Fitting a nanobody to a DUF427 protein

The target, a DUF427 domain-containing protein from Rhodospirillaceae, posed a problem of mixed chemistry. The site combined strands bearing greasy isoleucines and a tryptophan with loops rich in tyrosine and proline. A binder at such a surface has to cover nonpolar groups without stranding polar ones that would otherwise bond with water.

The target sequence was: MSLPNPAPGFLKHSDRSMNYSHSDKTIKVLFNEAILATTKGCIILIEENYSPVIYIPADDIRFEFMEKTQCSTYCPFKGTASYWNIKSDQNFEENAAWSYLDPFDEALIIRGYLAFYPNKVSAINIY

The starting binder, a nanobody of 121 residues, was: QVQLQESGGGLVQPGGSLRLSCAASGFTFDDYDMSWVRQAPGEGREWVSTIMYYEGFEYYADSVEGRFTIARDNVKNTLYLLMDSLKSDDTAVYYCARLRMASPDGGRSYWGQGTQVTVSS

Backbone model:
């Protein structure tokens, strides 16, 4: 039995809409000549008044290209985000991906998944 | 500079239909998710619909699902909202938007000036 860890943000914003949707489309993340990820198990987060975010399972990430950083940020609806650099050959992008490694209960579905900033990768292709 | 210009609003009877358009410029349109957001008199902004930059991913607020259809034309850099079965509750200014990501350091949102839709008997 796990201990409850409810998101405090809903105390103040009880009507905040956050929809997590599984997708079986193939997602491929490219960084120059490297393929950072290939997955059919992504989760798309739809929050009202925000553009969608694609979350990729950790098992489908090639972590040899990823370097965890000391950066963290806080979301009262999801928890504390950890950050990752991308490093491949002579190319580098700082804090190019984030993950909620210990999210609040409401966001457990994306625990450990990574999301990439589209402007810090070469492409996020969907088939 | 990002520019979004809505058109197609007007006065319509309940049960009627309208098609809104949004002409986009100043950015690579087909690289971005695009959204419609509305604001009724005296109310906050209400998200209506989002279409992702790739085909097959359209999302709707519960209040409009089944009645509204979002579409995009990446050749003409134009976003559309096809509104059917309009109700008085749909009366609002409708904004075309390129919304920020709900992520740390997610950028800024860009908005058009809006187009008025009035549904009255």
């Amino acid at each position: 039995m796990s201990l409850p860890n409810p998101a405090p943000g809903f105390l103040k914003h009880s009507d905040r809409s956050m929809n997590y949707s599984h997708s079986d489309k193939t997602i491929k993340v490219l960084f120059n000549e490297a393929i950072l990820a290939t997955t059919k198990g992504c989760i798309i987060l739809i929050e009202e008044n925000y553009s969608p975010v694609i979350y990729i399972p950790a098992d489908d990430i090639r972590f040899e290209f990823m370097e965890k950083t000391q950066c963290s940020t806080y979301c009262p609806f999801k928890g504390t985000a950890s950050y990752w650099n991308i490093k491949s050959d002579q190319n580098f992008e700082e804090n190019a991906a984030w993950s909620y490694l210990d999210p609040f209960d409401e966001a457990l579905i994306i625990r450990g998944y990574l999301a990439f900033y589209p402007n810090k990768v070469s492409a996020i292709n969907i088939y | 500079q990002v520019q979004l210009q809505e058109s197609g609003g007007g006065l319509v009877q309940p049960g009627g239909s309208l098609r809104l358009s949004c002409a986009a410029s100043g950015f690579t349109f087909d690289d971005y998710d695009m959204s419609w957001v509305r604001q009724a008199p005296g109310e906050g902004r209400e998200w209506v619909s989002t279409i992702m930059y790739y085909e097959g991913f359209e999302y709707y607020a519960d209040s409009v699902e089944g009645r509204f259809t979002i579409a995009r034309d990446n050749v003409k850099n134009t976003l559309y909202l096809l509104m059917d079965s309009l109700k008085s509750d749909d009366t609002a200014v409708y904004y075309c938007a390129r919304l920020r990501m709900a992520s740390p350091d997610g950028g800024r949102s860009y908005w058009g000036q809006g187009t008025q839709v009035t549904v009255s008997s």

Numbering ran sequentially along each chain rather than following an antibody scheme. All structures and binding outcomes were computed, and none was measured. Each trial made changes to the current lead, the best nanobody so far, whose three binding loops are called CDR1, CDR2 and CDR3.

In trial 1, M52L in CDR2 with M101L in CDR3 was predicted to be unfavorable for binding. Binder M52 had rested against target I44, P52 and I54, and binder M101 against target W98 and P118. Branched leucine adapts to a surface less freely than methionine, but the variant could not be placed reliably, so the cause stayed unclear. The starting design was kept.

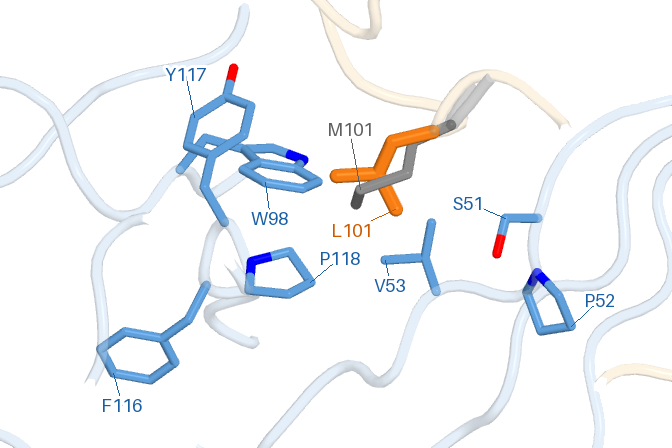
M101L is shown near target W98, Y117 and P118, with the old side chain gray, the new one orange and target residues blue. Throughout, dashed lines are the polar contacts of just the one model drawn; the text counts only contacts that most of the models share.

Trial 2 made the CDR2 change F57Y, and predicted binding diminished. The phenylalanine had touched target S23, K25 and I44. Tyrosine adds only a hydroxyl, yet no trustworthy arrangement of the complex emerged, leaving no contacts to explain the result. The change was dropped.

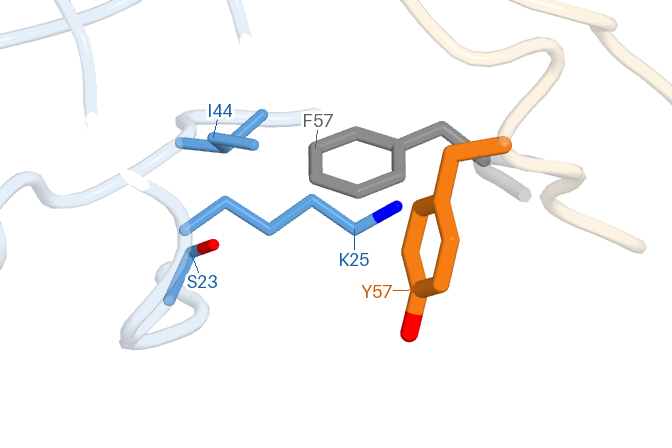
F57Y is laid onto the earlier design's pose beside target S23, K25 and I44.

For the M52F and S103P variant in trial 3, modelled binding probably stayed about the same. Phenylalanine kept only target P52 of methionine's partners, while proline in CDR3 stayed against target W98 and gained a backbone hydrogen bond to target Y117. Binder D33 left target P52, and binder P104 left target T73 and Y83. Gains and losses may have cancelled, and neither change was kept.

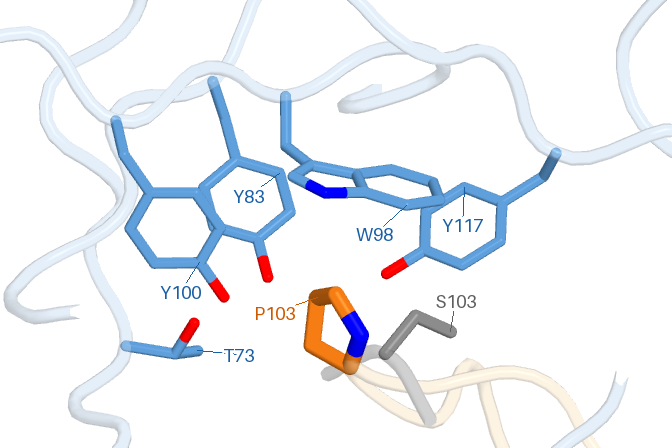
S103P is shown among target T73, Y83, W98 and Y117.

With A102G in CDR3, in trial 4, predicted binding appeared unaffected. Alanine's contacts with target E47 and Y50 gave way to a hydrogen bond between the glycine backbone and that of target S51, and binder M101 reached target Y117. This looked like an even trade, and the starting design remained the current lead.

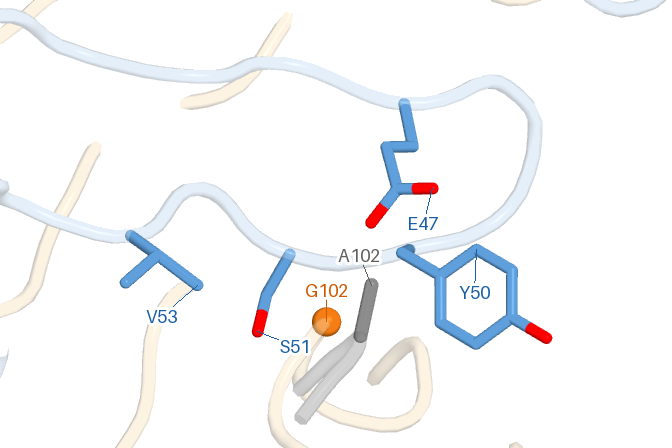
A102G is shown beside target E47, Y50, S51 and V53.

In trial 5, E55S in CDR2 with S103G was computed to be favorable for binding. Position 55 lost its backbone hydrogen bond to target K25 and only grazed target I124 and I126. Position 103 went from resting on target W98 to brushing it and nearby tyrosines. Binder Y54 moved from target I126 to P118, and binder R100 gained a backbone hydrogen bond with target N49, although binder D33 and M101 lost target P52 and W98, respectively. The smaller residues may have let their neighbors settle better. Both changes entered the current lead.

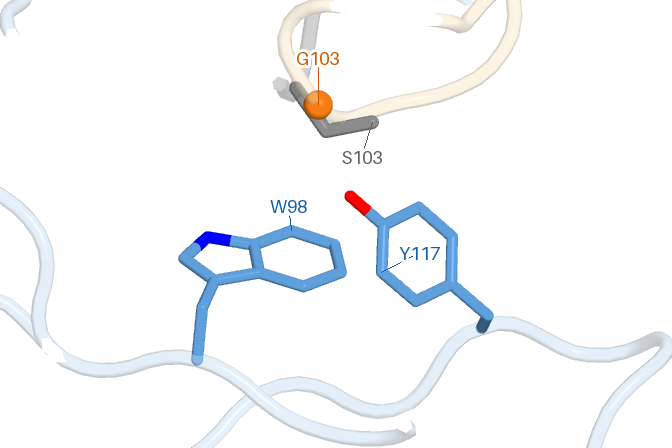
S103G is shown next to target W98 and Y117.

Trial 6 combined R100K and G103T in CDR3, and predicted binding diminished sharply. Arginine had hydrogen-bonded to target Y50 and, backbone to backbone, to target N49 and S51. Lysine still leaned on that tyrosine but kept only the bond to target S51. Threonine pressed against target W98 and Y117, and other contacts formed nearby, apparently without compensating. Either the lost bonds or the added bulk could have been responsible, and both changes were discarded.

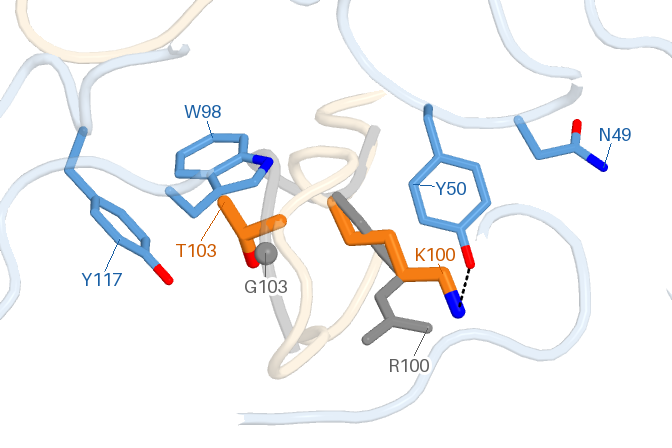
R100K and G103T are shown with target N49, Y50, W98 and Y117.

For F57Y in trial 7, now alongside binder S55 and G103, modelled binding probably improved. Both rings lay against target K25 and I126, so the contacts did not explain the gain. The ring's surroundings had changed since trial 2, however, and perhaps now suited a hydroxyl. Y57 joined the current lead.

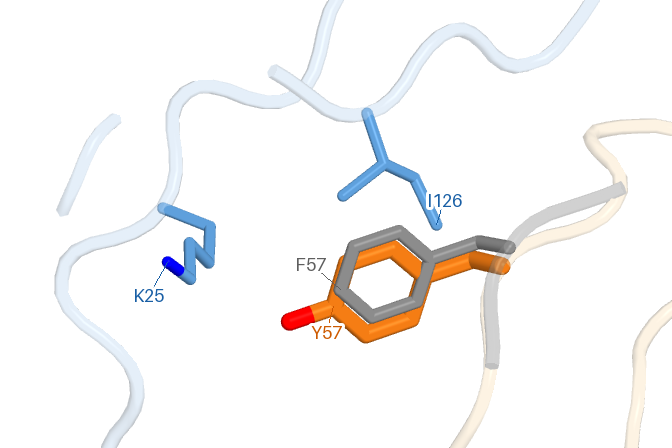
F57Y is shown beside target K25 and I126.

With M52L and A102G together in trial 8, predicted binding appeared greatly enhanced. Leucine gave up methionine's contact with target P52 and just skimmed target I126. Alanine had rested on target W98, whereas glycine lay lightly along target Y50, S51, V53, W98 and Y117. Binder M101 gained target Y117, while binder P104 gained target W98 and exchanged packing against target Y117 for a backbone hydrogen bond to it. CDR3 may thus have seated better. Neither change had helped in its earlier setting, and neither could be credited alone. Both were carried forward.

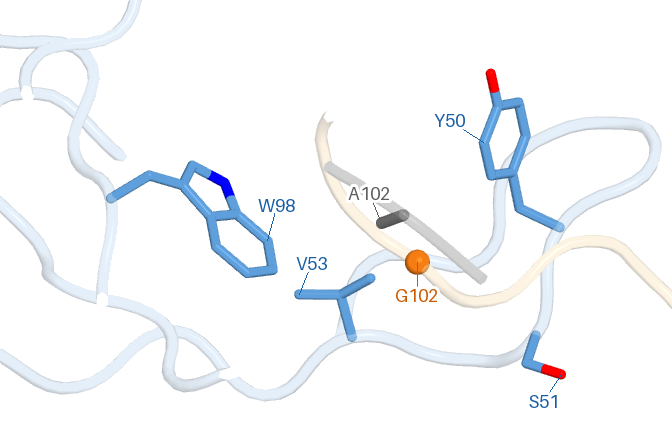
A102G is shown with target Y50, S51, V53 and W98.

In trial 9, S55M with S109K in CDR3 was predicted to be strongly unfavorable for binding. The serines had made only glancing contact, the first with target I124 and I126 and the second with target N49. Neither longer replacement found a stable partner. The nanobody shifted, pulling its Y53 and Y54 off the patch formed by target P118 and I124, which suggested that even marginal positions could disturb the fit. The pair was rejected.

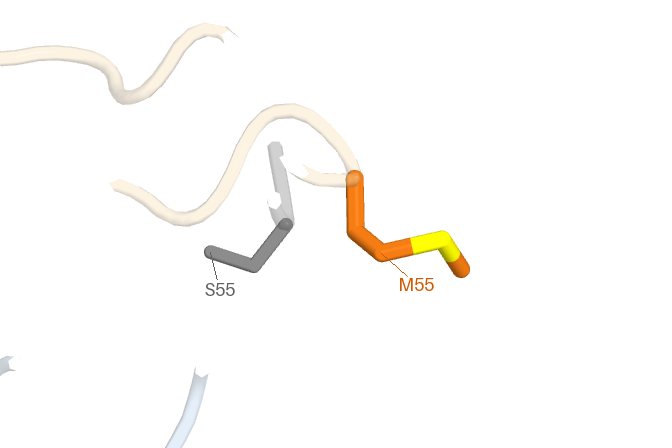
S55M is shown with the old binder laid onto the new pose and no target residue near enough to draw.

Trial 10 introduced Y53V and Y54I in CDR2, and computed binding fell steeply. Valine lost the tyrosine's hold on target P118, although isoleucine retained target P118 and I124 and added A123. Binder D33 also lost a hydrogen bond to target S51. Valine may have been too short to stand in for a ring, but it was not tested alone. The tyrosines stayed.

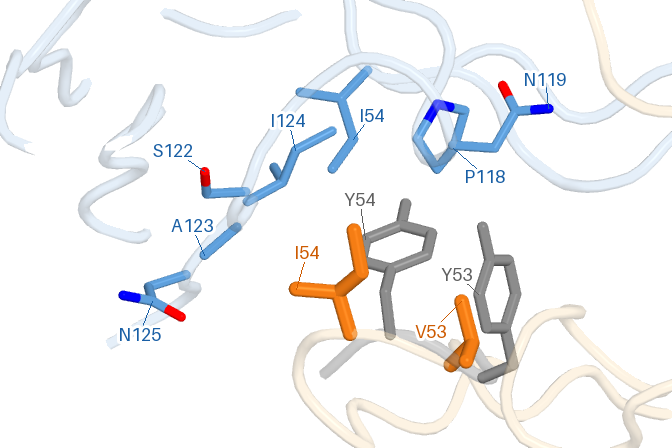
Y53V and Y54I are shown near target P118, A123 and I124.

For the CDR2 variant T50Y in trial 11, modelled binding probably deteriorated a great deal. Threonine had sat against target P52, and the new ring also reached target I46 and S51. Binder L52 and S55 gained contacts too, but binder P104 lost target T73. The bulky ring may have bought local contact at the expense of the wider fit, and threonine was retained.

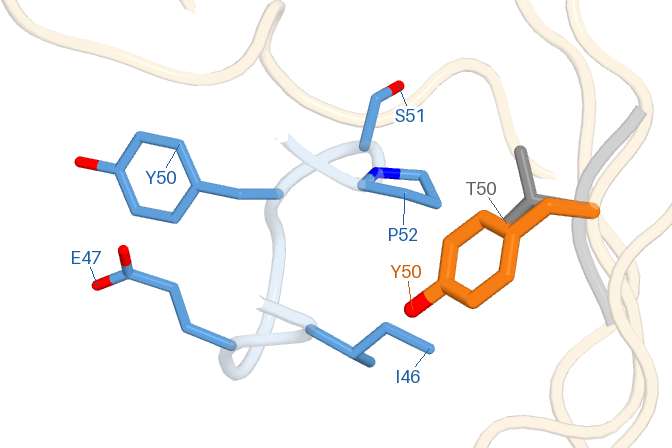
Binder T50Y is shown against target I46, S51 and P52.

With Y57F and Y59F in CDR2, in trial 12, predicted binding appeared essentially unaffected. Position 57 still touched target K25 and I126, while position 59 kept target I44 and P52 and added I54. The rings seemed to matter more than their hydroxyls here, although trial 7 left open that opposing effects had cancelled. The current lead stood.

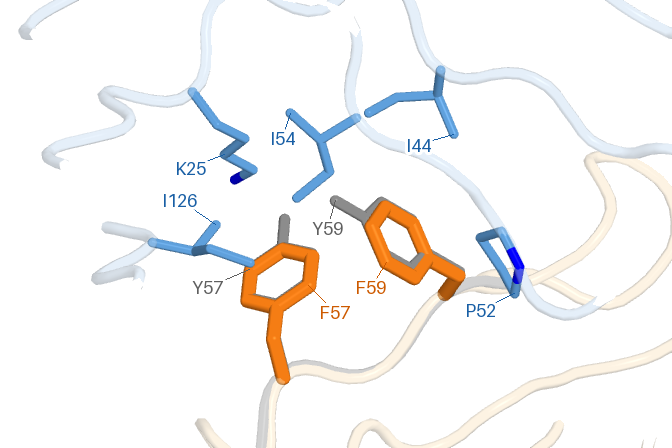
Y57F and Y59F are shown with target K25, I44, P52, I54 and I126.

In trial 13, D33S in CDR1 with Y57L was computed to be highly unfavorable for binding. Serine lost aspartate's hydrogen bond to target S51 and touched target P52 instead. Leucine kept target K25 but lost I126. The nanobody moved, making some new contacts while its Y53 and Y54 left their patch. Shorter side chains may have loosened the anchors that set its orientation, and neither was adopted.

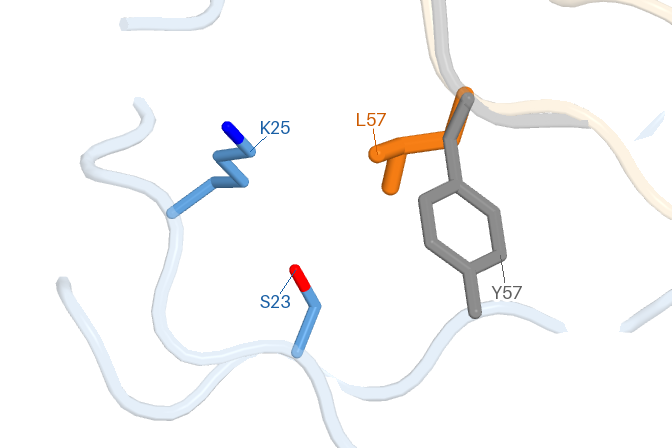
Y57L is shown near target S23 and K25, with the old binder laid onto the new pose.

Trial 14 paired L99D with R100K in CDR3, and predicted binding diminished greatly. Leucine had covered target N49 and Y50, whereas aspartate lay against target Y50 and S51, where burying a charge may have been costly. Lysine again lacked the hydrogen bonds to target N49 and Y50, and binder Y53 lost target P118. Despite some new packing elsewhere, the pair was dropped.

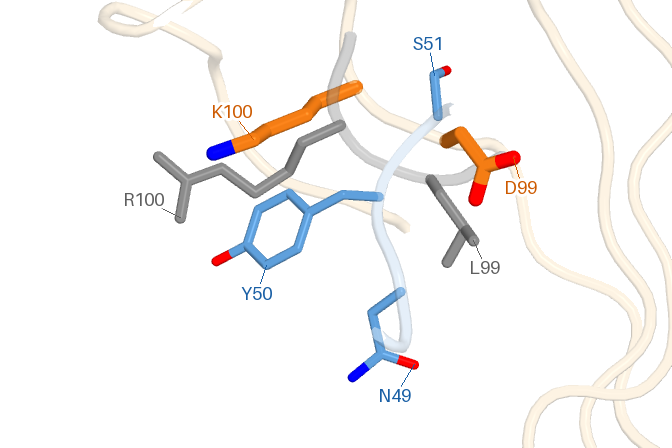
L99D and R100K are shown beside target N49, Y50 and S51.

For the L99K and P104T variant in trial 15, modelled binding probably deteriorated severely. The changes removed the leucine lying on target N49 and Y50 and the proline nestled among target T73, Y83 and W98. Losing nonpolar packing was a plausible cause, but without a dependable model of the complex it could not be checked. Neither change was kept.

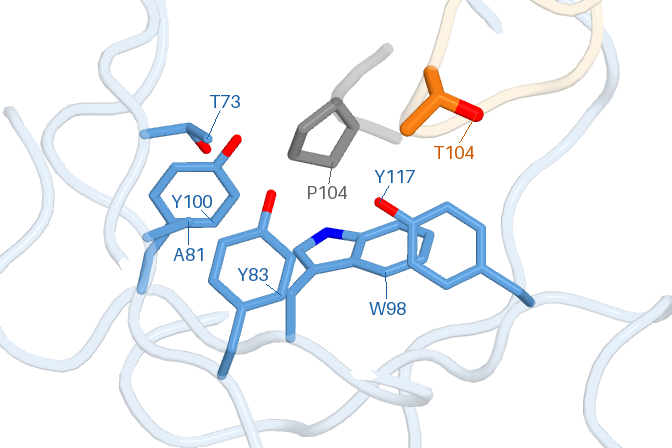
P104T is shown among target T73, Y83, W98 and Y117.

The best design overall came from trial 8 and carried M52L, E55S, F57Y, A102G and S103G. It was predicted to bind far better than the start, with a confidently modelled interface.

Its sequence was: QVQLQESGGGLVQPGGSLRLSCAASGFTFDDYDMSWVRQAPGEGREWVSTILYYSGYEYYADSVEGRFTIARDNVKNTLYLLMDSLKSDDTAVYYCARLRMGGPDGGRSYWGQGTQVTVSS

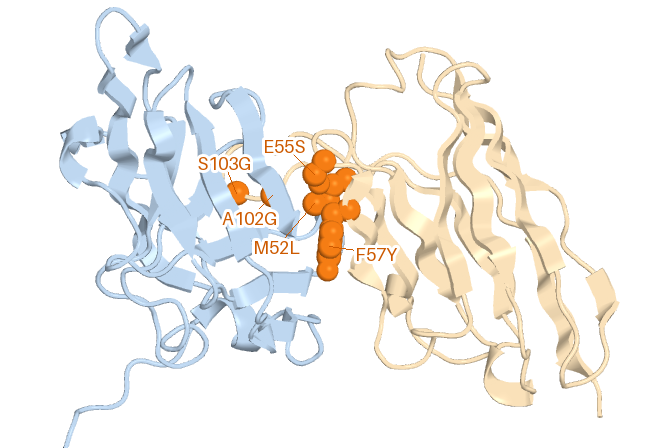
The final complex is shown with the target pale blue, the binder pale orange and side chains that differ from the start as orange spheres.

The predictions favored a CDR3 that followed the target's N49 to S51 loop, with nonpolar leucine at binder position 99 and hydrogen-bonding arginine at 100, supported by binder D33 bonding to target S51. Binder M101 and P104 covered the aromatic cluster of target Y83, W98 and Y117. In CDR2, the predictions favored rings at 53 and 54 over target P118 and I124, at 57 against target K25 and I126, and at 59 against target I44 and P52. The binder's framework W47 covered target I46 but was never varied.

Between those anchors, the preferred binder residues were mostly small: threonine at 50, serine at 55 and glycine at 102 and 103, accompanied by leucine at 52. The predictions disfavored a bulky ring at 50 and, on the evidence of paired changes only, charge at 99, lysine at 100, long side chains at 55 and 109, and loss of binder D33, P104 or the CDR2 rings.